# A nanobody against a bacterial HicB antitoxin

The starting design is a nanobody of 116 residues that sits mainly against a helix of its target, a bacterial HicB family antitoxin from a type II toxin-antitoxin system.

Starting design: QVQLQESGGGLVQAGGSLRLSCAASGNISSITLIGWYRQAPGKEREFVAGILNGEPNYADSVKGRFTISRDNAKNTVYLQMNSLKPEDTAVYYCAARLIGVKPYYWGQGTQVTVSS

Target: MKDTLAYKGFTGSVHFSADDKVFHGKLMDINDLVTFDGETVDELINAFHDATDDYLALCKEVGKEPAKAPKGSFNVRISPQLHGQAIRAARIQKITLNKLVQTALAHEVKRLTDAPAKRKKEKKMGECHS

Here is the predicted structure of the unmutated complex.
Amino acid sequence: MKDTLAYKGFTGSVHFSADDKVFHGKLMDINDLVTFDGETVDELINAFHDATDDYLALCKEVGKEPAKAPKGSFNVRISPQLHGQAIRAARIQKITLNKLVQTALAHEVKRLTDAPAKRKKEKKMGECHS
Amino acid sequence: QVQLQESGGGLVQAGGSLRLSCAASGNISSITLIGWYRQAPGKEREFVAGILNGEPNYADSVKGRFTISRDNAKNTVYLQMNSLKPEDTAVYYCAARLIGVKPYYWGQGTQVTVSS
């Protein structure tokens, strides 16, 4: 279990630096680097709240939607029958369930986006989507 | 402690172009937002364009006409202003925000005047 803080839908990591005698952390699950620190628990919590509010205010100021970076990890819910079928299929193919799902997802994504119309992989990666 | 030095302002006819420069020095590794605000006489200072954590952002009024860019080797941010209109007349300020520092750091401003 990791030590984390929560505020306005954001998660903040918590670490202690013995060399600097300070608590510190960063906003998790976002593309942008947003950090905070404090010498006490209360200072750290307040710094986390302030950093979160500041990040949201800056996003609003410039018209950017706050977006969480894709981590390559997400939750899905599937029928128990399909789940069992996927487990068995992965075992037969001697691959992990995770690998089976990755392969299946890659194929479906390619099928849905495969076309002469290329999605432009612009340098605008990390742009907030509505 | 961040210092910002603007240059490139001036007088230009409507439809013309200007390029503003902002050289940043000091504790620049902590900059979260760097970019441009402007203030016309009698109006509040407003956001024009900025790079937030490496990502360019623009006010609606300048999208498609202005382009912000950065030269990391020179720690300089540029604002290319095309298709200028008299409404773009203002003092343009380079501005920066650092993580954990509420006040903006501001340059001294550079006048842009667009004549009709």

Numbering is sequential along each chain, not by an antibody scheme. The binder's CDR loops and framework meet target Leu58 and Val62, while framework Tyr37 hydrogen-bonds to target Glu61. Salt bridges join binder Glu55 to target Lys64 and binder Arg97 to target Asp54.

All structures and outcomes here are computed, not measured. Each trial mutates the parent, the best design so far, and only improvements are carried forward.

## CDR2 and the end of the target helix

Trial 1 puts glycine in place of Glu55, the partner of target Lys64, and arginine in place of Tyr58, which grazes target Val62. What is the predicted effect on binding?

Result: Decline. The variant cannot be placed reliably, but losing the salt bridge is a plausible cause.

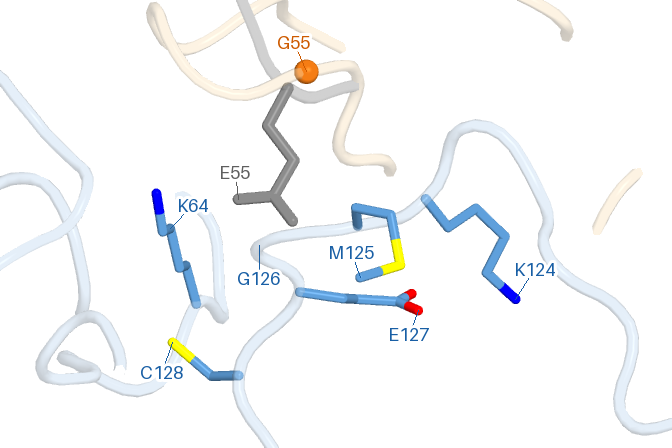
Glycine (orange) in place of Glu55 (gray), overlaid on the parent's pose, with target residues including Lys64 in blue. Here and below, any dashes link polar atoms that lie close in one sampled model; the description keeps to bonds found in a majority of the models.

Trial 2 puts aspartate in place of the salt-bridging Glu55 and asparagine in place of CDR3's Ile99, which brushes target Leu33, Val34 and Thr35. What consequence is predicted for binding?

Result: Essentially none. The pose is uncertain, though aspartate may serve because it keeps the negative charge.

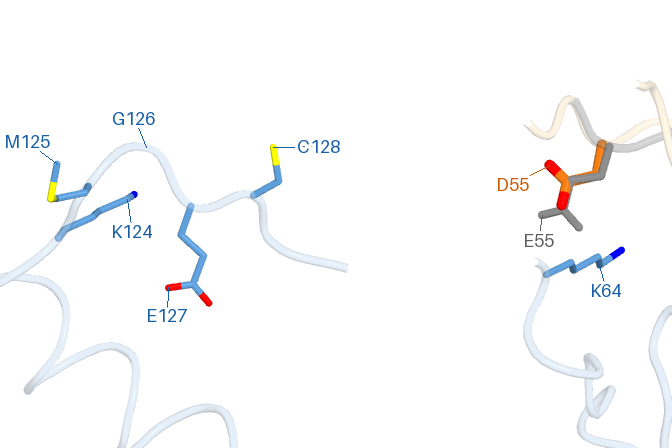
Aspartate in place of Glu55, with target Lys64 and Lys124 through Cys128.

Trial 3 puts isoleucine in place of Leu52, which rests against target Leu58, Cys59 and Lys64, and leucine in place of Asn57, which meets target Val62. Does the prediction favour this pair?

Result: It disfavours it. No dependable pose emerges; the new shapes may fit the helix poorly despite being hydrophobic.

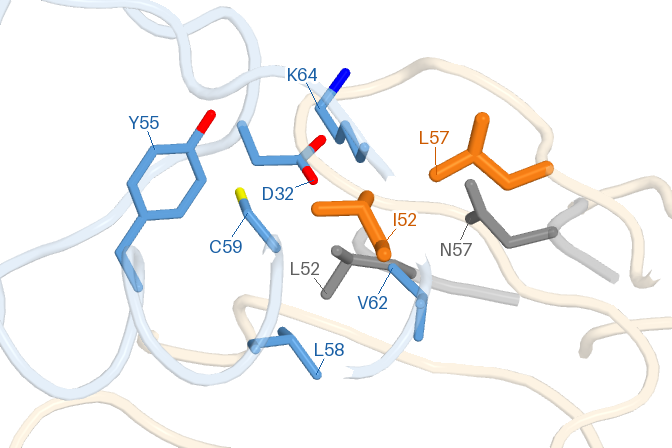
Isoleucine in place of Leu52 and leucine in place of Asn57, with target Leu58, Cys59, Val62 and Lys64.

Trial 4 puts glutamine in place of Leu52 and histidine in place of Glu55, changing two neighbours of target Lys64. Is affinity expected to increase?

Result: No; a decrease is expected. The geometry is unresolved, and losing either hydrophobic packing or negative charge could be responsible.

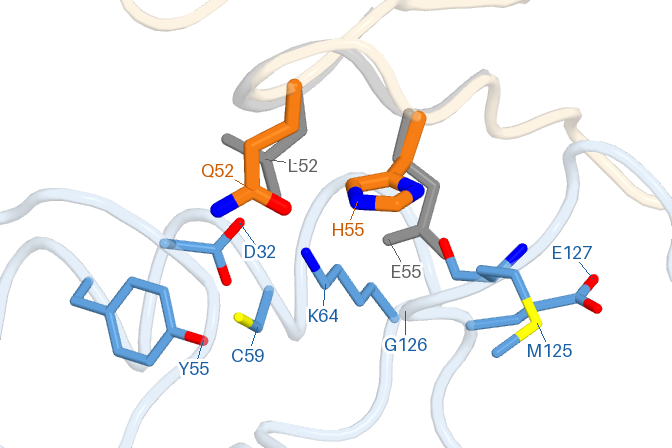
Glutamine in place of Leu52 and histidine in place of Glu55, overlaid on the parent's pose, with target Tyr55, Cys59 and Lys64.

## Around target Leu58

Trial 5 puts asparagine in place of CDR1's Thr32, which touches target Leu58, and serine in place of Asn57, beside target Val62. Would modelled binding be better or worse?

Result: Neither. Asn32 and Ser57 hydrogen-bond to the backbones of target Leu33 and Val62, respectively. The pose shifts, and binder Ile99 meets target Val34, Tyr55 and Leu58, yet these added contacts bring no clear gain.

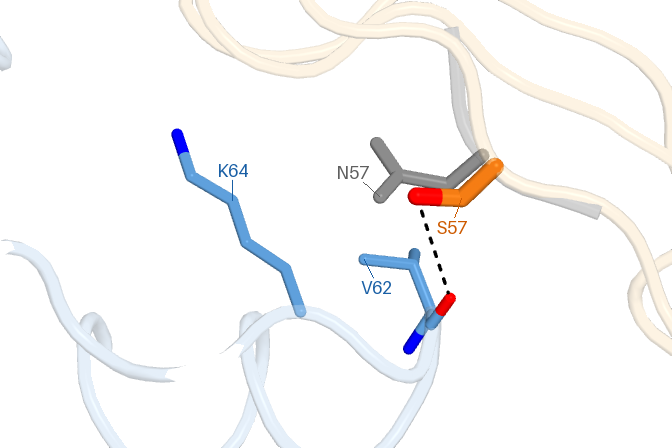
Serine in place of Asn57, with target Val62 and Lys64.

Trial 6 puts histidine in place of Thr32, against target Leu58, and arginine in place of Glu55, opposite target Lys64. Which word describes the predicted effect?

Result: Decline. No trustworthy pose is available, but arginine could repel the lysine that glutamate attracts.

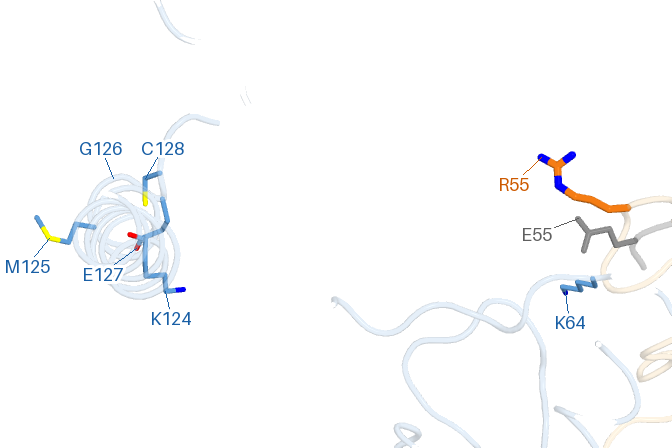
Arginine in place of Glu55, with target Lys64 and Lys124 through Cys128.

Trial 7 puts threonine in place of Ile99, which skims target Leu33 through Thr35, and phenylalanine in place of CDR3's Tyr104, which grazes target Leu58 and Glu61. What happens to computed binding?

Result: It is about unchanged. Thr99 holds no steady contact and Phe104 only brushes target Leu58, so little seems lost or gained.

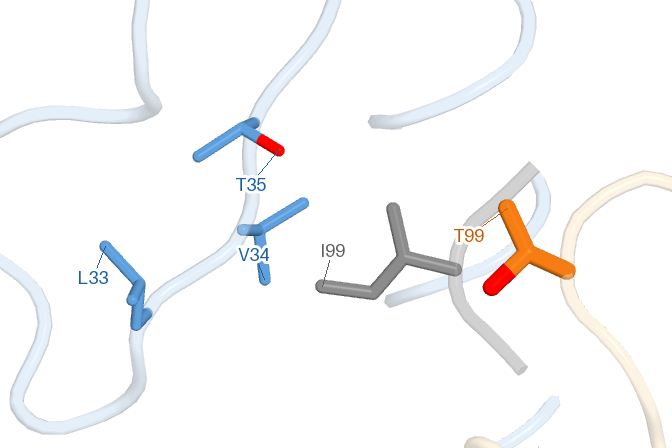
Threonine in place of Ile99, with target Leu33, Val34 and Thr35.

Trial 8 puts aspartate in place of Glu55, paired with target Lys64, and arginine in place of Tyr104, at the edge of target Glu61. Does this favour or disfavour predicted binding?

Result: Neither, it seems. Asp55 keeps the salt bridge and Arg104 adds one to target Glu61. Repulsion between Asp55 and nearby target Asp32 may offset the gain.

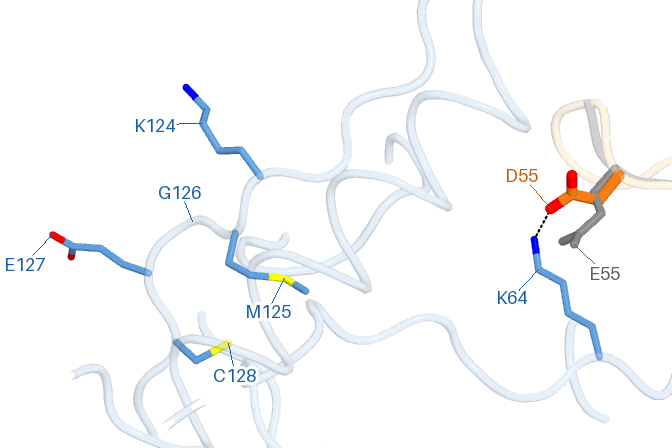
Aspartate in place of Glu55, with target Lys64 and Lys124 through Cys128.

Trial 9 puts isoleucine in place of Thr32, on target Leu58, and threonine in place of CDR2's Asn53, against the target's loop residue Asp32. Is higher affinity expected?

Result: Yes, an increase is expected, and both mutations enter the parent. Ile32 reaches target Val34, Tyr55 and Leu58, Thr53 meets target Ile30 and Tyr55, and binder Ile99 settles against target Val34. Broader hydrophobic packing probably helps, though neither mutation is tested alone.

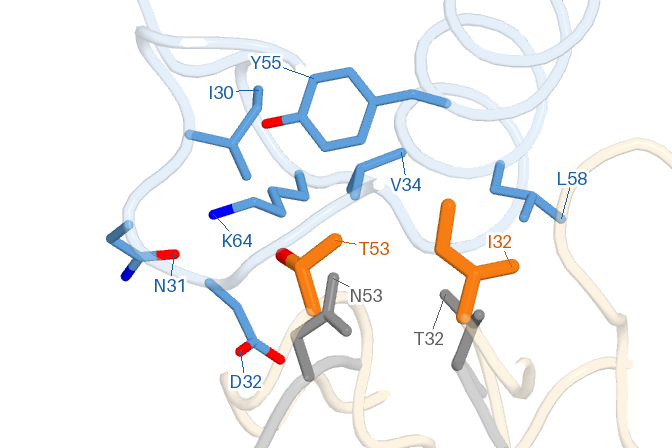
Isoleucine in place of Thr32 and threonine in place of Asn53, with target Ile30, Val34, Tyr55 and Leu58.

## Beside target Val62 and Lys64

Trial 10 puts isoleucine in place of Leu52, still against target Leu58, Cys59 and Lys64, and tyrosine in place of Glu55, still paired with that lysine. Would predicted binding be better or worse?

Result: Much worse. There is no reliable pose; the lost charge, isoleucine's branching near the backbone, or both may contribute.

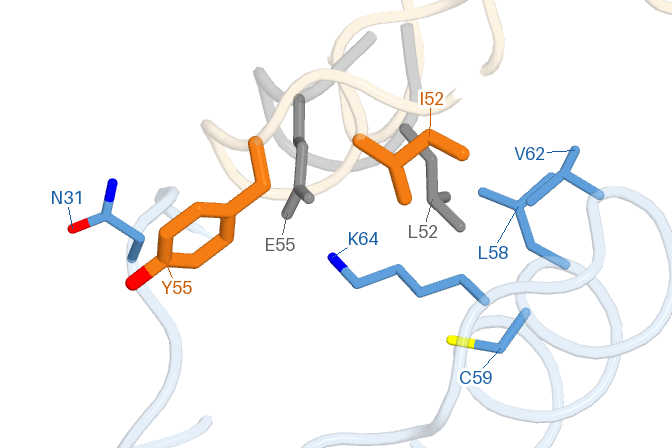
Isoleucine in place of Leu52 and tyrosine in place of Glu55, with target Leu58, Cys59 and Lys64.

Trial 11 makes one mutation, proline in place of Glu55, opposite target Lys64. Briefly, what is the predicted effect?

Result: A steep decline. The pose is unsettled, but this isolates position 55. Proline removes the charge and also constrains the backbone, so the cost may go beyond the salt bridge.

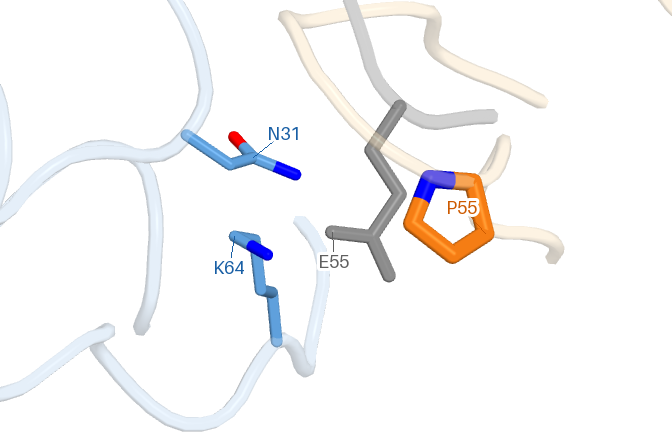
Proline in place of Glu55, overlaid on the parent's pose, with target Asn31 and Lys64.

Trial 12 puts valine in place of both binder Leu33, which contacts target Leu58 and Val62 from CDR1, and Ile99, which contacts target Val34. What follows for modelled binding?

Result: It is predicted to become far weaker. Shorter side chains may fail to reach their partners, though no firm pose confirms this.

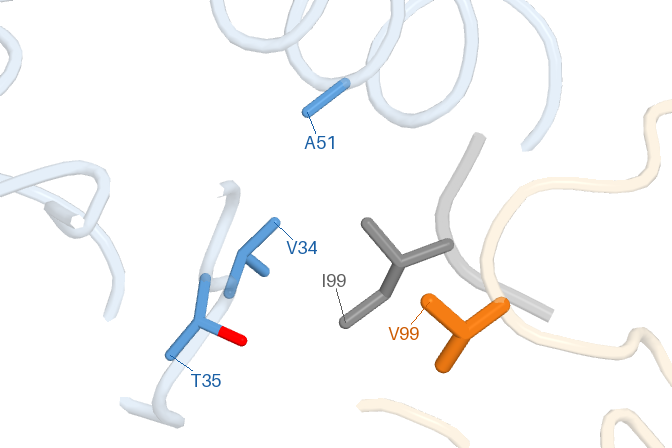
Valine in place of Ile99, overlaid on the parent's pose, with target Val34, Thr35 and Ala51.

## The helix's acidic residues and the neighbouring loop and strand

Trial 13 puts histidine in place of both CDR3's Arg97, which pairs with target Asp54 and touches Leu58, and Tyr104, which skims target Leu58 and Glu61. Is affinity expected to rise?

Result: Yes, a rise is expected, and both histidines join the parent. His97 hydrogen-bonds to target Asp54 and still touches Leu58, His104 hydrogen-bonds to target Glu61, and binder Ile99 gains contact with Asp54. Compact hydrogen-bond donors may suit these acids, although their separate contributions are unknown.

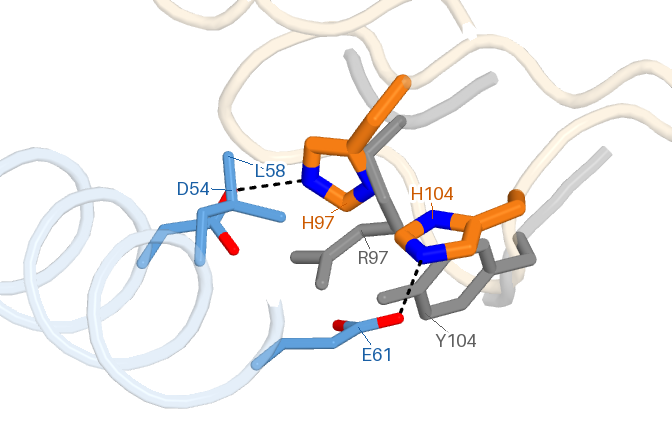
Histidines in place of Arg97 and Tyr104, with target Asp54, Leu58 and Glu61.

Trial 14 puts aspartate in place of Leu52, which lies against target Leu58, Cys59 and Lys64. Would computed binding be better or worse?

Result: Far worse. No convincing pose remains, probably because a charged group is costly to bury against this largely nonpolar patch.

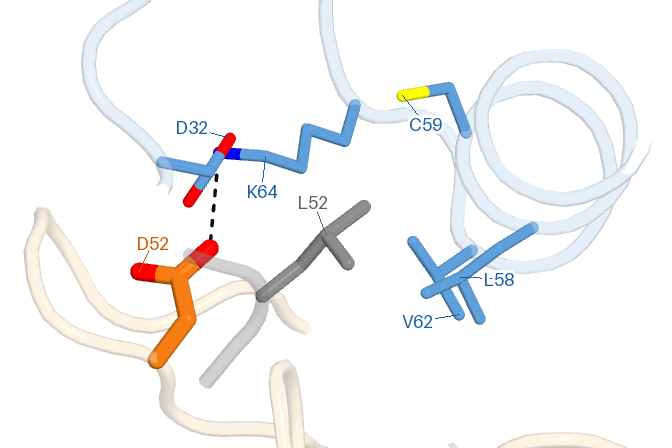
Aspartate in place of Leu52, with target Asp32, Leu58, Cys59 and Lys64.

Trial 15 restores asparagine in place of Thr53, which touches target Tyr55 and makes a backbone hydrogen bond to Asn31, and arginine in place of His97, the partner of target Asp54. How is the predicted effect best summed up?

Result: A large decline. Asn53 hydrogen-bonds to target Asp32 and Arg97 regains its salt bridge, so the contacts do not readily explain the drop. Lost packing against target Tyr55 may contribute.

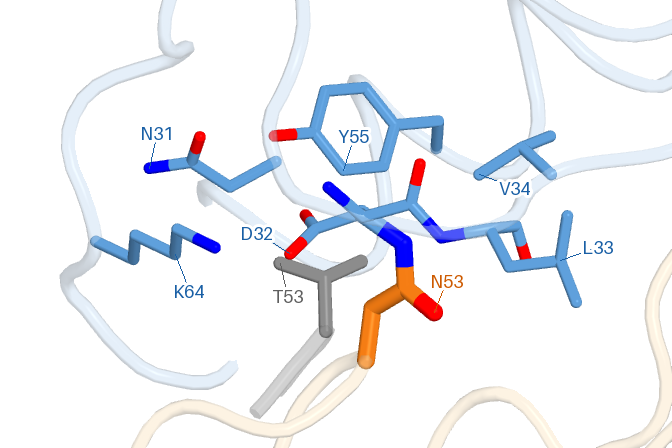
Asparagine in place of Thr53, with target Asn31, Asp32 and Tyr55.

Trial 16 puts asparagine in place of Ile99, now against target Val34, Ala51 and Asp54. What consequence is predicted?

Result: Modelled binding becomes stronger, and the mutation is kept. Asn99 hydrogen-bonds to the backbone and side chain of target Thr35, on a strand. Binder Leu52 trades target Lys64 for Tyr55, and binder Lys102 meets target Asp54 as binder Gly100 loses its backbone bond there. The amide likely suits the polar strand. Trial 2 shows no gain from this mutation alongside Asp55, so context seems to matter.

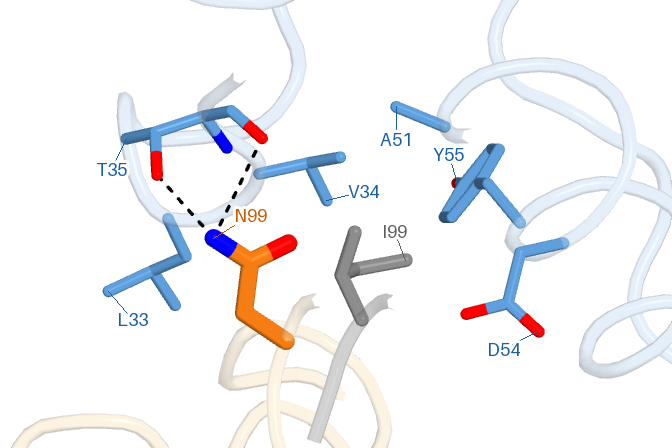
Asparagine in place of Ile99, with target Val34, Thr35, Ala51 and Asp54.

## The whole interface

The best design comes from trial 16 and carries Ile32, Thr53, His97, Asn99 and His104. It is predicted to bind far better than the start, with moderate confidence in the modelled interface.

Final design: QVQLQESGGGLVQAGGSLRLSCAASGNISSIILIGWYRQAPGKEREFVAGILTGEPNYADSVKGRFTISRDNAKNTVYLQMNSLKPEDTAVYYCAAHLNGVKPHYWGQGTQVTVSS

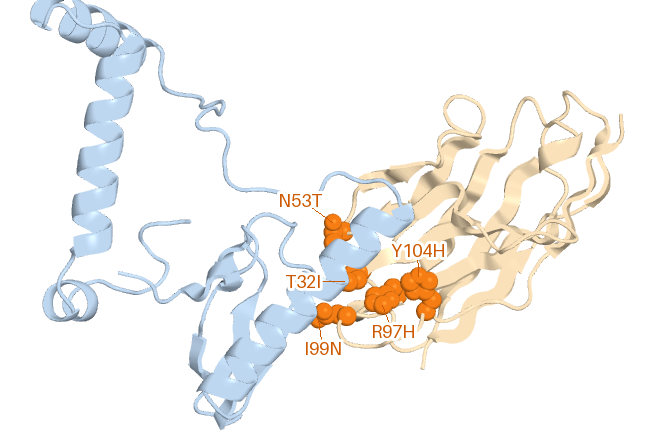
The final complex, with the target pale blue, the binder pale orange and side chains that differ from the start as orange spheres.

The predictions favour a hydrophobic centre: binder Ile32 and Leu52 around target Leu58, Leu52 and Thr53 against target Tyr55, and binder Leu33 and Phe47 over target Val62. Around it, they favour an acid at binder position 55 for target Lys64, an amide at 99 for target Thr35, His97 and Lys102 for target Asp54, and Tyr37 and His104 for target Glu61.

The clearest mutations to avoid are aspartate at binder position 52 and proline at 55. Paired mutations also argue, less directly, against isoleucine or glutamine at 52, other nonacidic residues at 55, shortening both 33 and 99 to valine, and restoring Asn53 together with Arg97.